Biochemist: The target is the vertebrate rRNA-processing protein FCF1 homolog. Where does our 63-residue minibinder sit on it?

Target sequence: MSLLPVQHTAGSPYHILVDTNFINFSIKAKLDIVQSMMDCLYAKCIPCITDCVMAEIEKLGMKFRVALRIAKDPRFERLPCTHKGTYADDCLVQRVIQHKCYIVATVDRDLKRRIRKIPGVPIMYISNHRYNIERMPDDYGAPRF

Starting binder: GNREAERLYDEAIEEASDERSREKQRARRRRKEMSDRQWDRFKSDLFDRFDRALERVFRRFQQ

Co-folded model of the target and the binder:
């Protein structure tokens, strides 16, 4: 028997941490973030954005104003964080270590690799022009293929 | 269908992501050598290069 992952908090709505590049990729791929999350998980989903990720988007300037507008959508939950002067993905890693209630959505392979080292954290990613999920306990997600 | 095209598309996206990841890791090792302004500029430049790489992939596979 393999080691079981850390038990995730059950039930809808799912709280899903997003990074800056996940938002931008979704925009470029013309994927509505909340709808695509719900299509993936068959449940209500709340995208969550930390202060570090928001600050990162704000610093990108006018060229990426659509990403900023989407990050300010009222369906997103803003999460305060205490980390200052760090790379935003370090902030995300620290949060999932401290709180085992999040799914992480990322297109960053380095971040994905880092999250895989943390037991029991599902990872949402973009493949085949849609959102997909890995490491979801069987009672929370669709069958894996 | 277009299973082969979808695989090539995903592989191109993964290549762009891997290149970004390598640059990010290299820069992490040099973070102490950068001012906060230089670090912010690097992050913005890396984001912009990844954005352009994604655009090239989307144009390549949407003909």
């Amino acid at each position: 028997m393999s080691l079981l992952p850390v038990q995730h908090t059950a039930g809808s709505p799912y709280h899903i941490l997003v990074d800056t590049n996940f938002i931008n990729f979704s925009i470029k791929a013309k994927l509505d973030i909340v709808q695509s999350m719900m299509d993936c998980l068959y449940a209500k989903c709340i995208p969550c954005i930390t202060d570090c990720v928001m600050a990162e988007i704000e610093k990108l300037g006018m060229k990426f104003r659509v990403a900023l507008r989407i990050a300010k959508d009222p369906r997103f939950e803003r999460l305060p964080c205490t980390h200052k002067g760090t790379y935003a993905d370090d902030c995300l890693v620290q949060r999932v270590i401290q709180h085992k209630c999040y799914i992480v959505a990322t297109v960053d392979r380095d971040l994905k690799r880092r999250i895989r080292k943390i037991p029991g954290v599902p990872i949402m990613y973009i493949s085949n022009h849609r959102y997909n999920i890995e490491r979801m306990p069987d009672d929370y997600g669709a069958p894996r293929f | 269908g277009n299973r082969e095209a979808e695989r090539l598309y995903d592989e191109a996206i993964e290549e762009a992501s891997d290149e970004r990841s390598r640059e990010k890791q290299r820069a992490r090792r040099r973070r102490k050598e950068m001012s906060d302004r230089q670090w912010d500029r690097f992050k913005s430049d890396l984001f912009d290069r990844f954005d352009r790489a994604l655009e090239r992939v989307f144009r390549r596979f949407q003909q």

Structural biologist: Its two helices cover a site of helices and loops. The target offers hydrophobic patches around Phe25, Leu60, Phe64 and Tyr87, bordered by charged residues. All structures and outcomes we discuss are computed predictions, plausible but unconfirmed by measurement.

Biochemist: The first round changes binder Leu46 to Ile and Phe47 to Glu. What happens?

Structural biologist: Leu46 grazes target Tyr87, while Phe47 nestles among target Thr20, Asn21, Asn24, Leu60 and Phe64. Predicted affinity is lower than for the starting design, and the binder cannot be placed reliably. Burying a charge is probably costly, though the two substitutions are not separated.

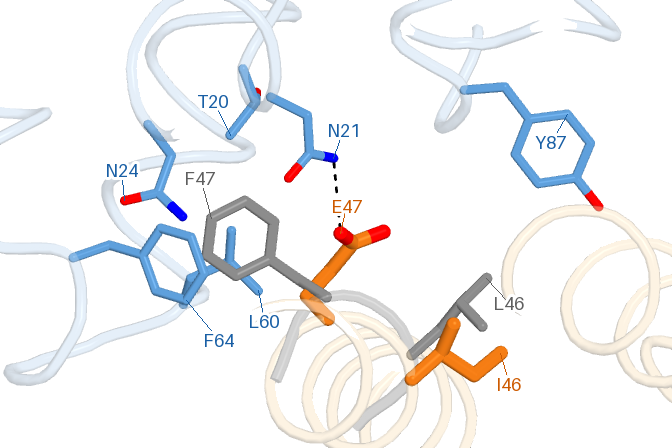
Binder Phe47 to Glu and Leu46 to Ile near target Leu60, Phe64 and Tyr87, with old side chains gray, new ones orange and target residues blue. Each close-up shows one of several predicted models, with close polar atoms joined by dashes; the text goes by what most predictions agree on, which may be fewer bonds.

Biochemist: What about binder Phe47 to His alone, in that same pocket?

Structural biologist: It underperforms badly in silico, again without a dependable pose. A smaller, more polar ring probably suits target Leu60 and Phe64 poorly.

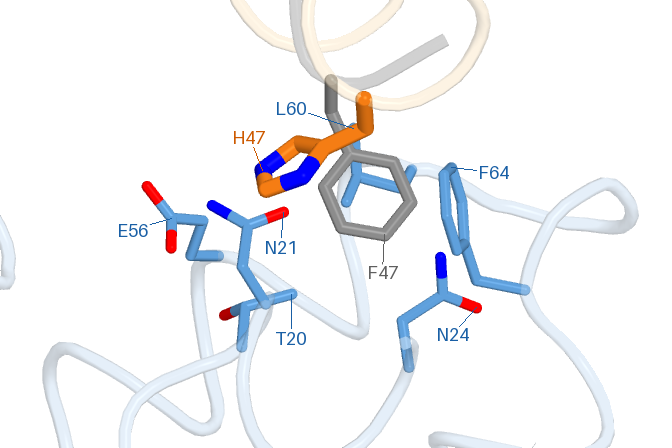
Binder Phe47 to His near target Asn21, Leu60 and Phe64.

Biochemist: And binder Trp39 to Asn?

Structural biologist: Trp39 rests against target Tyr87. Predicted affinity is far lower, and the binding position becomes uncertain. Asparagine presumably cannot replace that broad aromatic surface.

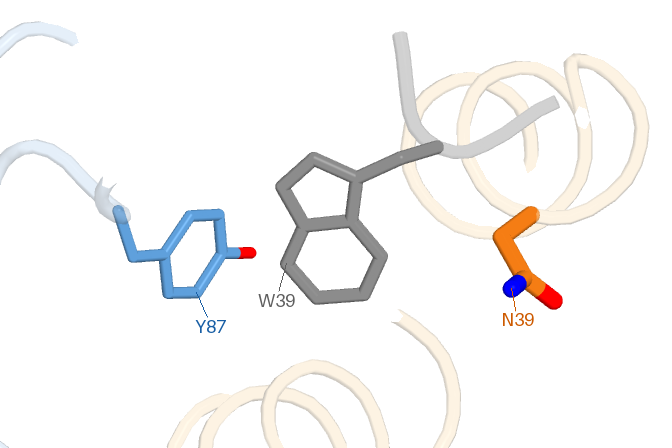
Binder Trp39 to Asn beside target Tyr87, overlaid on the earlier pose.

Biochemist: How does binder Phe58 to Met fare?

Structural biologist: Phe58 touches target Phe25, Lys28 and Ala29. The variant greatly outperforms the start in silico and becomes the current lead. Methionine keeps the same partners, while binder Phe50 loses contact with target Val107. A flexible chain may fit better, but the contacts alone don't explain so large a gain.

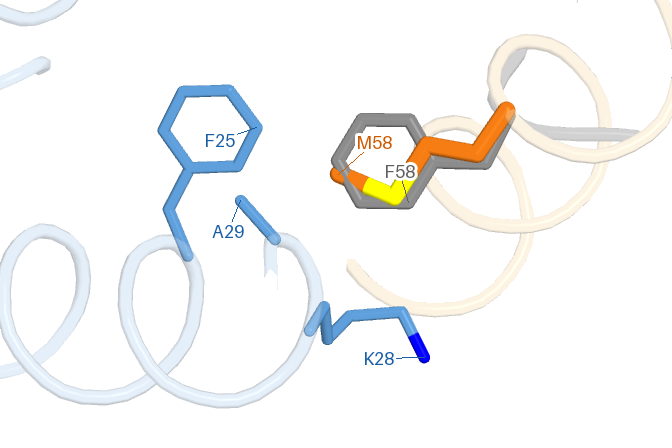
Binder Phe58 to Met against target Phe25, Lys28 and Ala29.

Biochemist: With Met58 carried forward, what does binder Asp40 to Tyr do?

Structural biologist: Asp40 lies against target Lys59 and forms a salt bridge with it. Predicted affinity is much lower, and no convincing pose emerges. Lost charge pairing, added bulk or both could be responsible.

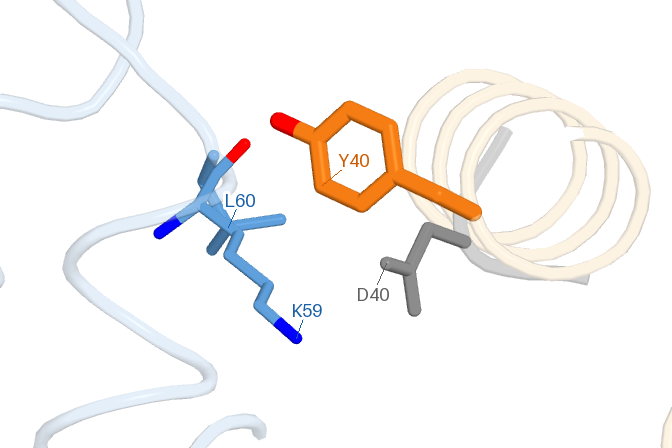
Binder Asp40 to Tyr near target Lys59 and Leu60, overlaid on the earlier pose.

Biochemist: And binder Phe50 to Asn?

Structural biologist: Phe50 leans on target Asn21. This substitution underperforms the current lead by a wide margin in silico. Asparagine scarcely reaches that partner, and binder Leu54 loses target Lys28, suggesting that the ring supports packing along this helix.

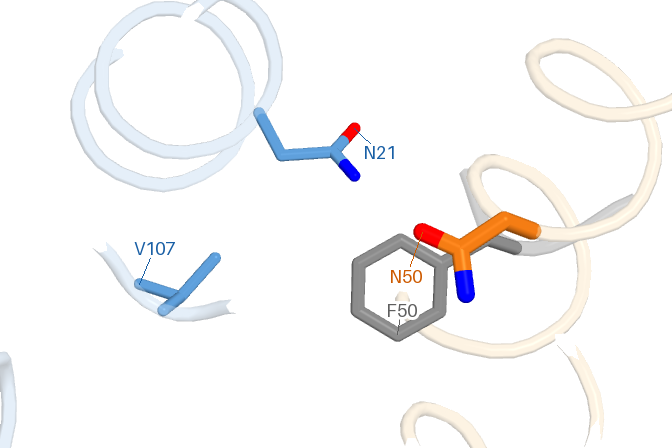
Binder Phe50 to Asn near target Asn21 and Val107.

Biochemist: What happens with binder Tyr9 to Phe?

Structural biologist: Tyr9 contacts target His129. Predicted affinity comes out far lower. The ring now meets target Asn128 instead, so the hydroxyl may help position it, although the size of the loss is unexplained.

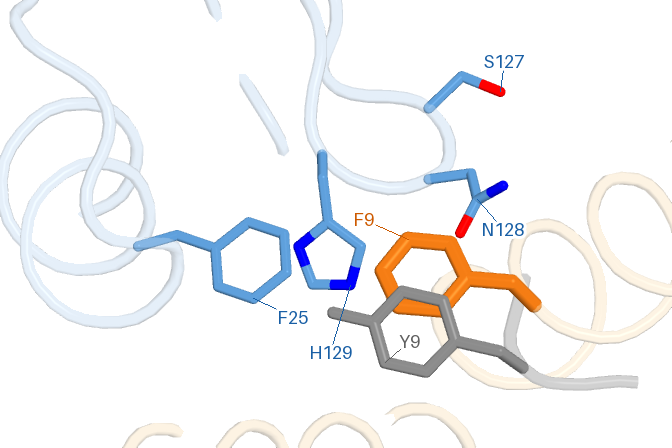
Binder Tyr9 to Phe near target Asn128 and His129.

Biochemist: What about binder Arg20 to Phe?

Structural biologist: Arg20 forms a salt bridge with target Asp108. Predicted affinity is higher, so Phe20 joins Met58 in the current lead. The ring settles against target Asn21, and binder Ser44 gains a hydrogen bond to the backbone of target Leu60. The new packing may outweigh the loss of the bridge and of some contacts elsewhere.

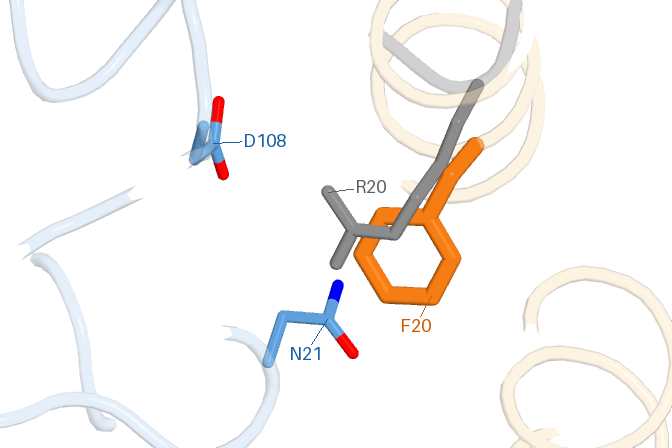
Binder Arg20 to Phe near target Asn21 and Asp108.

Biochemist: How does binder Phe47 to His behave in this background?

Structural biologist: Here Phe47 touches target Thr20, Asn21, Glu56, Leu60 and Phe64. Histidine underperforms in silico. It stays in the pocket and hydrogen-bonds to target Asn21 but loses Glu56. The bond apparently does not repay burying a more polar ring.

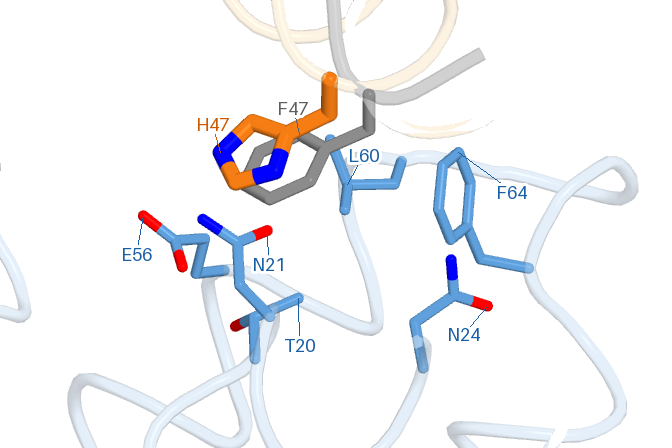
Binder Phe47 to His among target Asn21, Glu56, Leu60 and Phe64.

Biochemist: And binder Phe47 to Trp, starting from those same contacts?

Structural biologist: Predicted affinity is far lower. Tryptophan keeps most of the pocket contacts, but loses target Glu56, and binder Asp40 separates from target Lys59. The larger ring probably disturbs the neighboring interface.

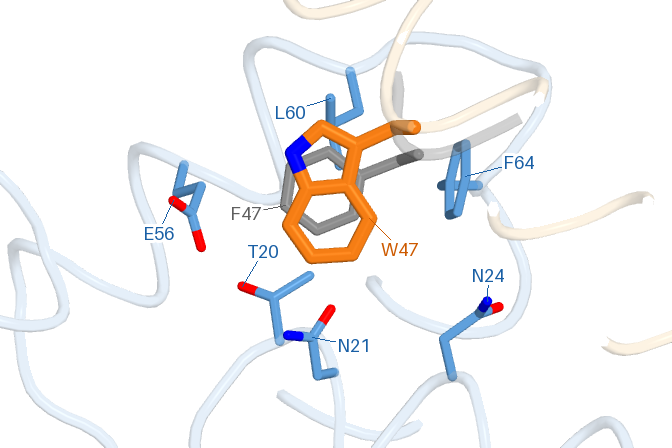
Binder Phe47 to Trp among target Thr20, Asn21, Leu60 and Phe64.

Biochemist: What does binder Asp10 to Ser do?

Structural biologist: Asp10 hydrogen-bonds to target Ser127 and the backbone of Asn128. In silico, the variant underperforms severely. Serine only brushes target Ser127 and makes neither bond, probably because it is too short.

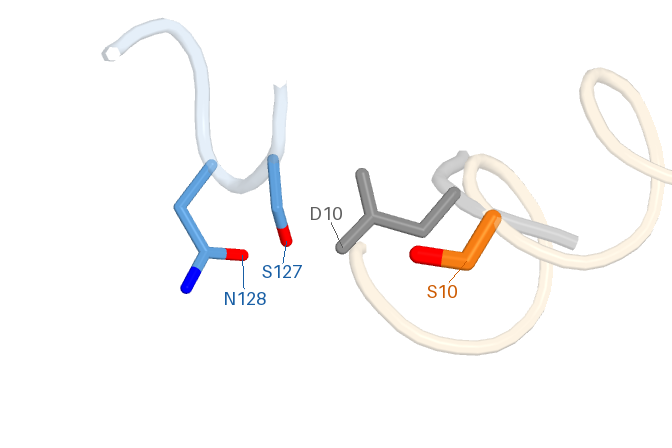
Binder Asp10 to Ser beside target Ser127 and Asn128.

Biochemist: This round pairs binder Asp10 to Glu with Glu55 to Phe. The result?

Structural biologist: Asp10 holds that same loop, and Glu55 pairs with target Lys28. Predicted affinity is lower. Glu10 keeps the bond to target Ser127 but misses the Asn128 backbone, while Phe55 hardly meets Lys28. Binder Asp40 also loses its salt bridge. Either substitution could be responsible.

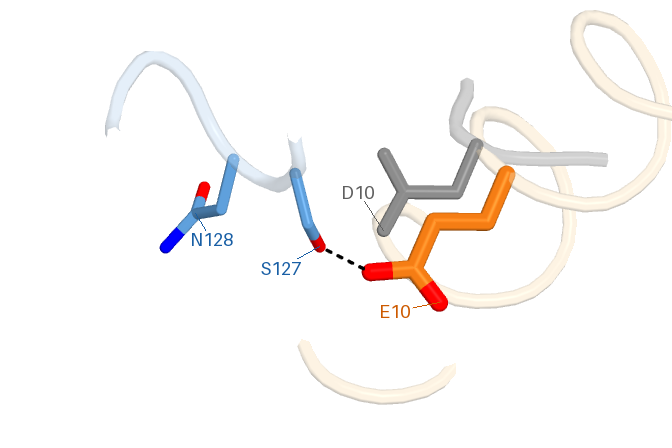
Binder Asp10 to Glu beside target Ser127 and Asn128.

Biochemist: How about binder Arg52 to Glu with Leu54 to Phe?

Structural biologist: Arg52 sits near the like charge of target Lys63, and Leu54 touches target Phe25. The pair underperforms in silico. Glu52 bridges to Lys63 as binder Asp48 loses its own bridge there, and Phe54 contacts target Phe25 and Lys28. These contacts look reasonable and don't explain the decline.

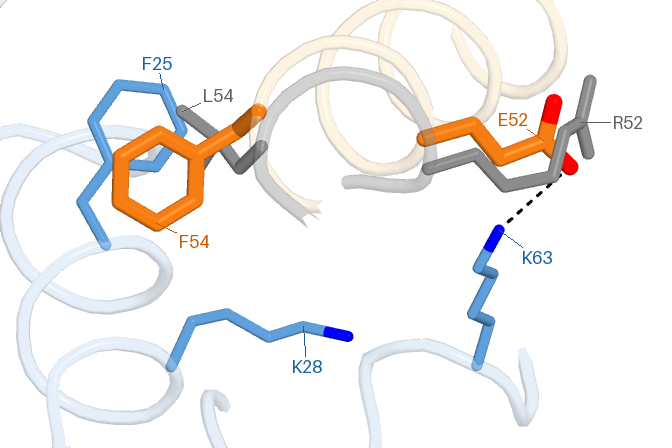
Binder Leu54 to Phe and Arg52 to Glu near target Phe25, Lys28 and Lys63.

Biochemist: And binder Gln25 to Ile with Asp48 to Glu?

Structural biologist: Gln25 hydrogen-bonds to target Asp110, while Asp48 touches target Phe64 and bridges to Lys63. Predicted affinity is essentially unchanged, and the current lead stays. Both new side chains keep their neighbors but lose the polar interactions. A new bridge from binder Lys24 to target Asp110 may compensate.

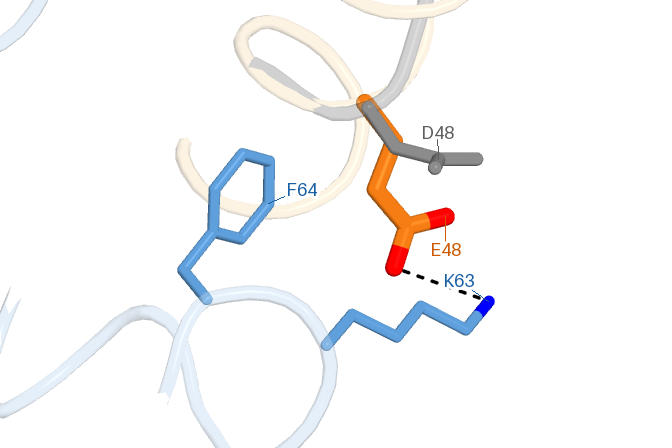
Binder Asp48 to Glu beside target Lys63 and Phe64.

Biochemist: What happens with binder Arg28 to Pro?

Structural biologist: Arg28 lies against target Tyr87 and pairs with Asp89. Predicted affinity is much lower, with no trustworthy placement. Proline removes the charge and probably distorts the helix.

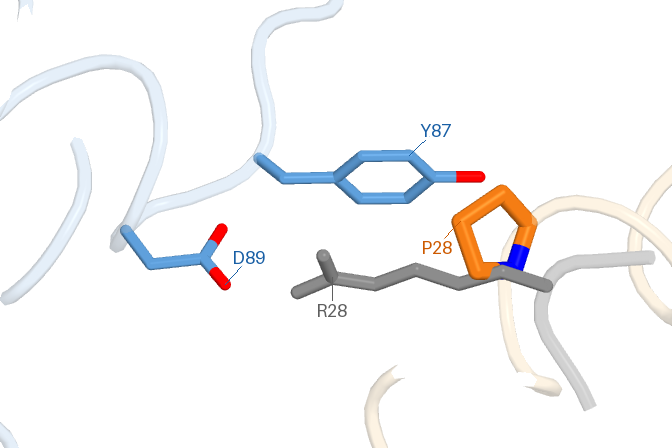
Binder Arg28 to Pro near target Tyr87 and Asp89, overlaid on the earlier pose.

Biochemist: And binder Glu6 to Ala?

Structural biologist: Glu6 only skims target Asn128. The variant performs about equally in silico and is not kept. Alanine makes similarly marginal contact, suggesting this position contributes little.

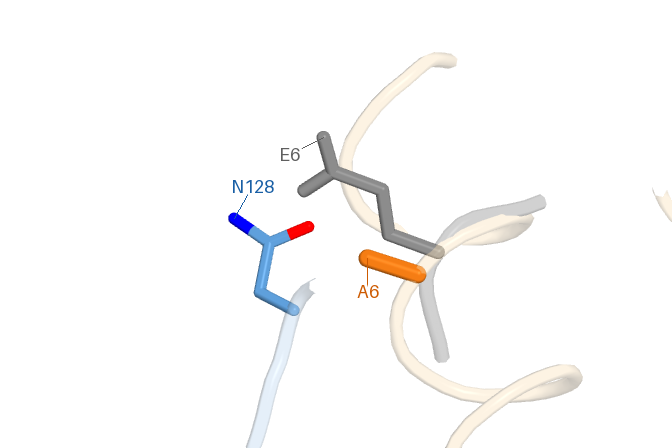
Binder Glu6 to Ala near target Asn128.

Biochemist: What about binder Gln25 to Arg with Arg52 to Asp?

Structural biologist: Gln25 still bonds to target Asp110, and Arg52 still faces target Lys63. This pair outperforms the current lead in silico and replaces it. Arg25 forms a salt bridge with Asp110, and Asp52 with Lys63, although binder Asp48 lets go of that lysine. Better charge matching is the likely reason, but neither substitution can take the credit alone.

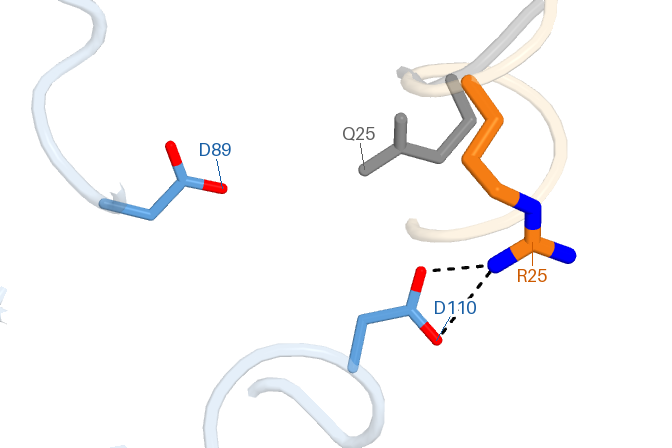
Binder Gln25 to Arg near target Asp89 and Asp110.

Biochemist: How does binder Ser21 to Trp with Phe47 to Gln fare?

Structural biologist: Ser21 touches target Asp110, and Phe47 fills the pocket by target Leu60 and Phe64. Predicted affinity is far lower. Trp21 still meets Asp110, while Gln47 hydrogen-bonds to target Asn21 but loses Thr20 and Glu56. Binder Ser17 also loses its bonds to the target backbone. Crowding by tryptophan, loss of the phenyl ring or both may contribute.

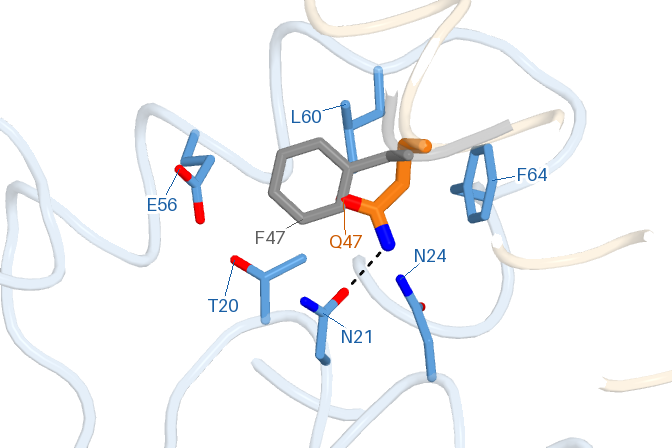
Binder Phe47 to Gln among target Asn21, Leu60 and Phe64.

Biochemist: Which design is best overall?

Structural biologist: The one carrying Arg20 to Phe, Gln25 to Arg, Arg52 to Asp and Phe58 to Met. Its predicted affinity is far higher than the starting binder's, and its interface is modelled with confidence.

Final binder: GNREAERLYDEAIEEASDEFSREKRRARRRRKEMSDRQWDRFKSDLFDRFDDALERVMRRFQQ

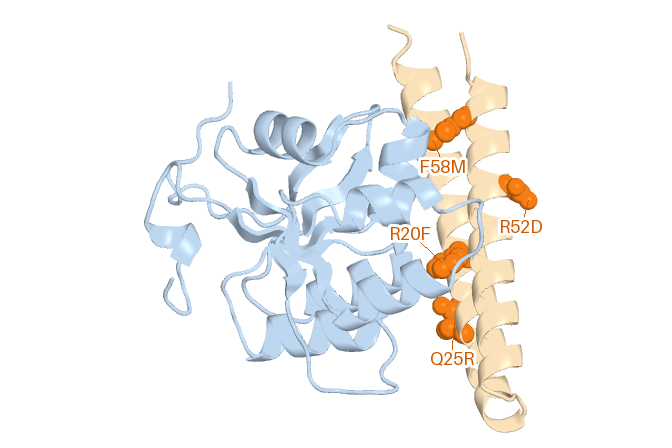
The final complex, with the target pale blue, the binder pale orange and side chains that differ from the start as orange spheres.

Biochemist: So what does this target want from a binder?

Structural biologist: The predictions favor well-fitted hydrophobic packing. Binder Phe47 suits the pocket at target Leu60 and Phe64 better than histidine or tryptophan does. They also favor binder Trp39 against target Tyr87, Phe20 and Phe50 against target Asn21, Tyr9 against target His129, and a flexible Met58 beside target Phe25.

Around that packing, they favor matched polar groups: binder Asp10 at the target's Ser127 loop, Asp40 opposite target Lys59, and Arg28 opposite target Asp89. Binder Arg25 and Asp52, facing target Asp110 and Lys63, are supported as a pair.

They argue against polar or oversized residues at binder position 47, small polar replacements for the aromatics, a change of reach at position 10, a bulky neutral residue at 40, and proline at helical position 28. An added hydrogen bond or salt bridge does not by itself ensure higher predicted affinity.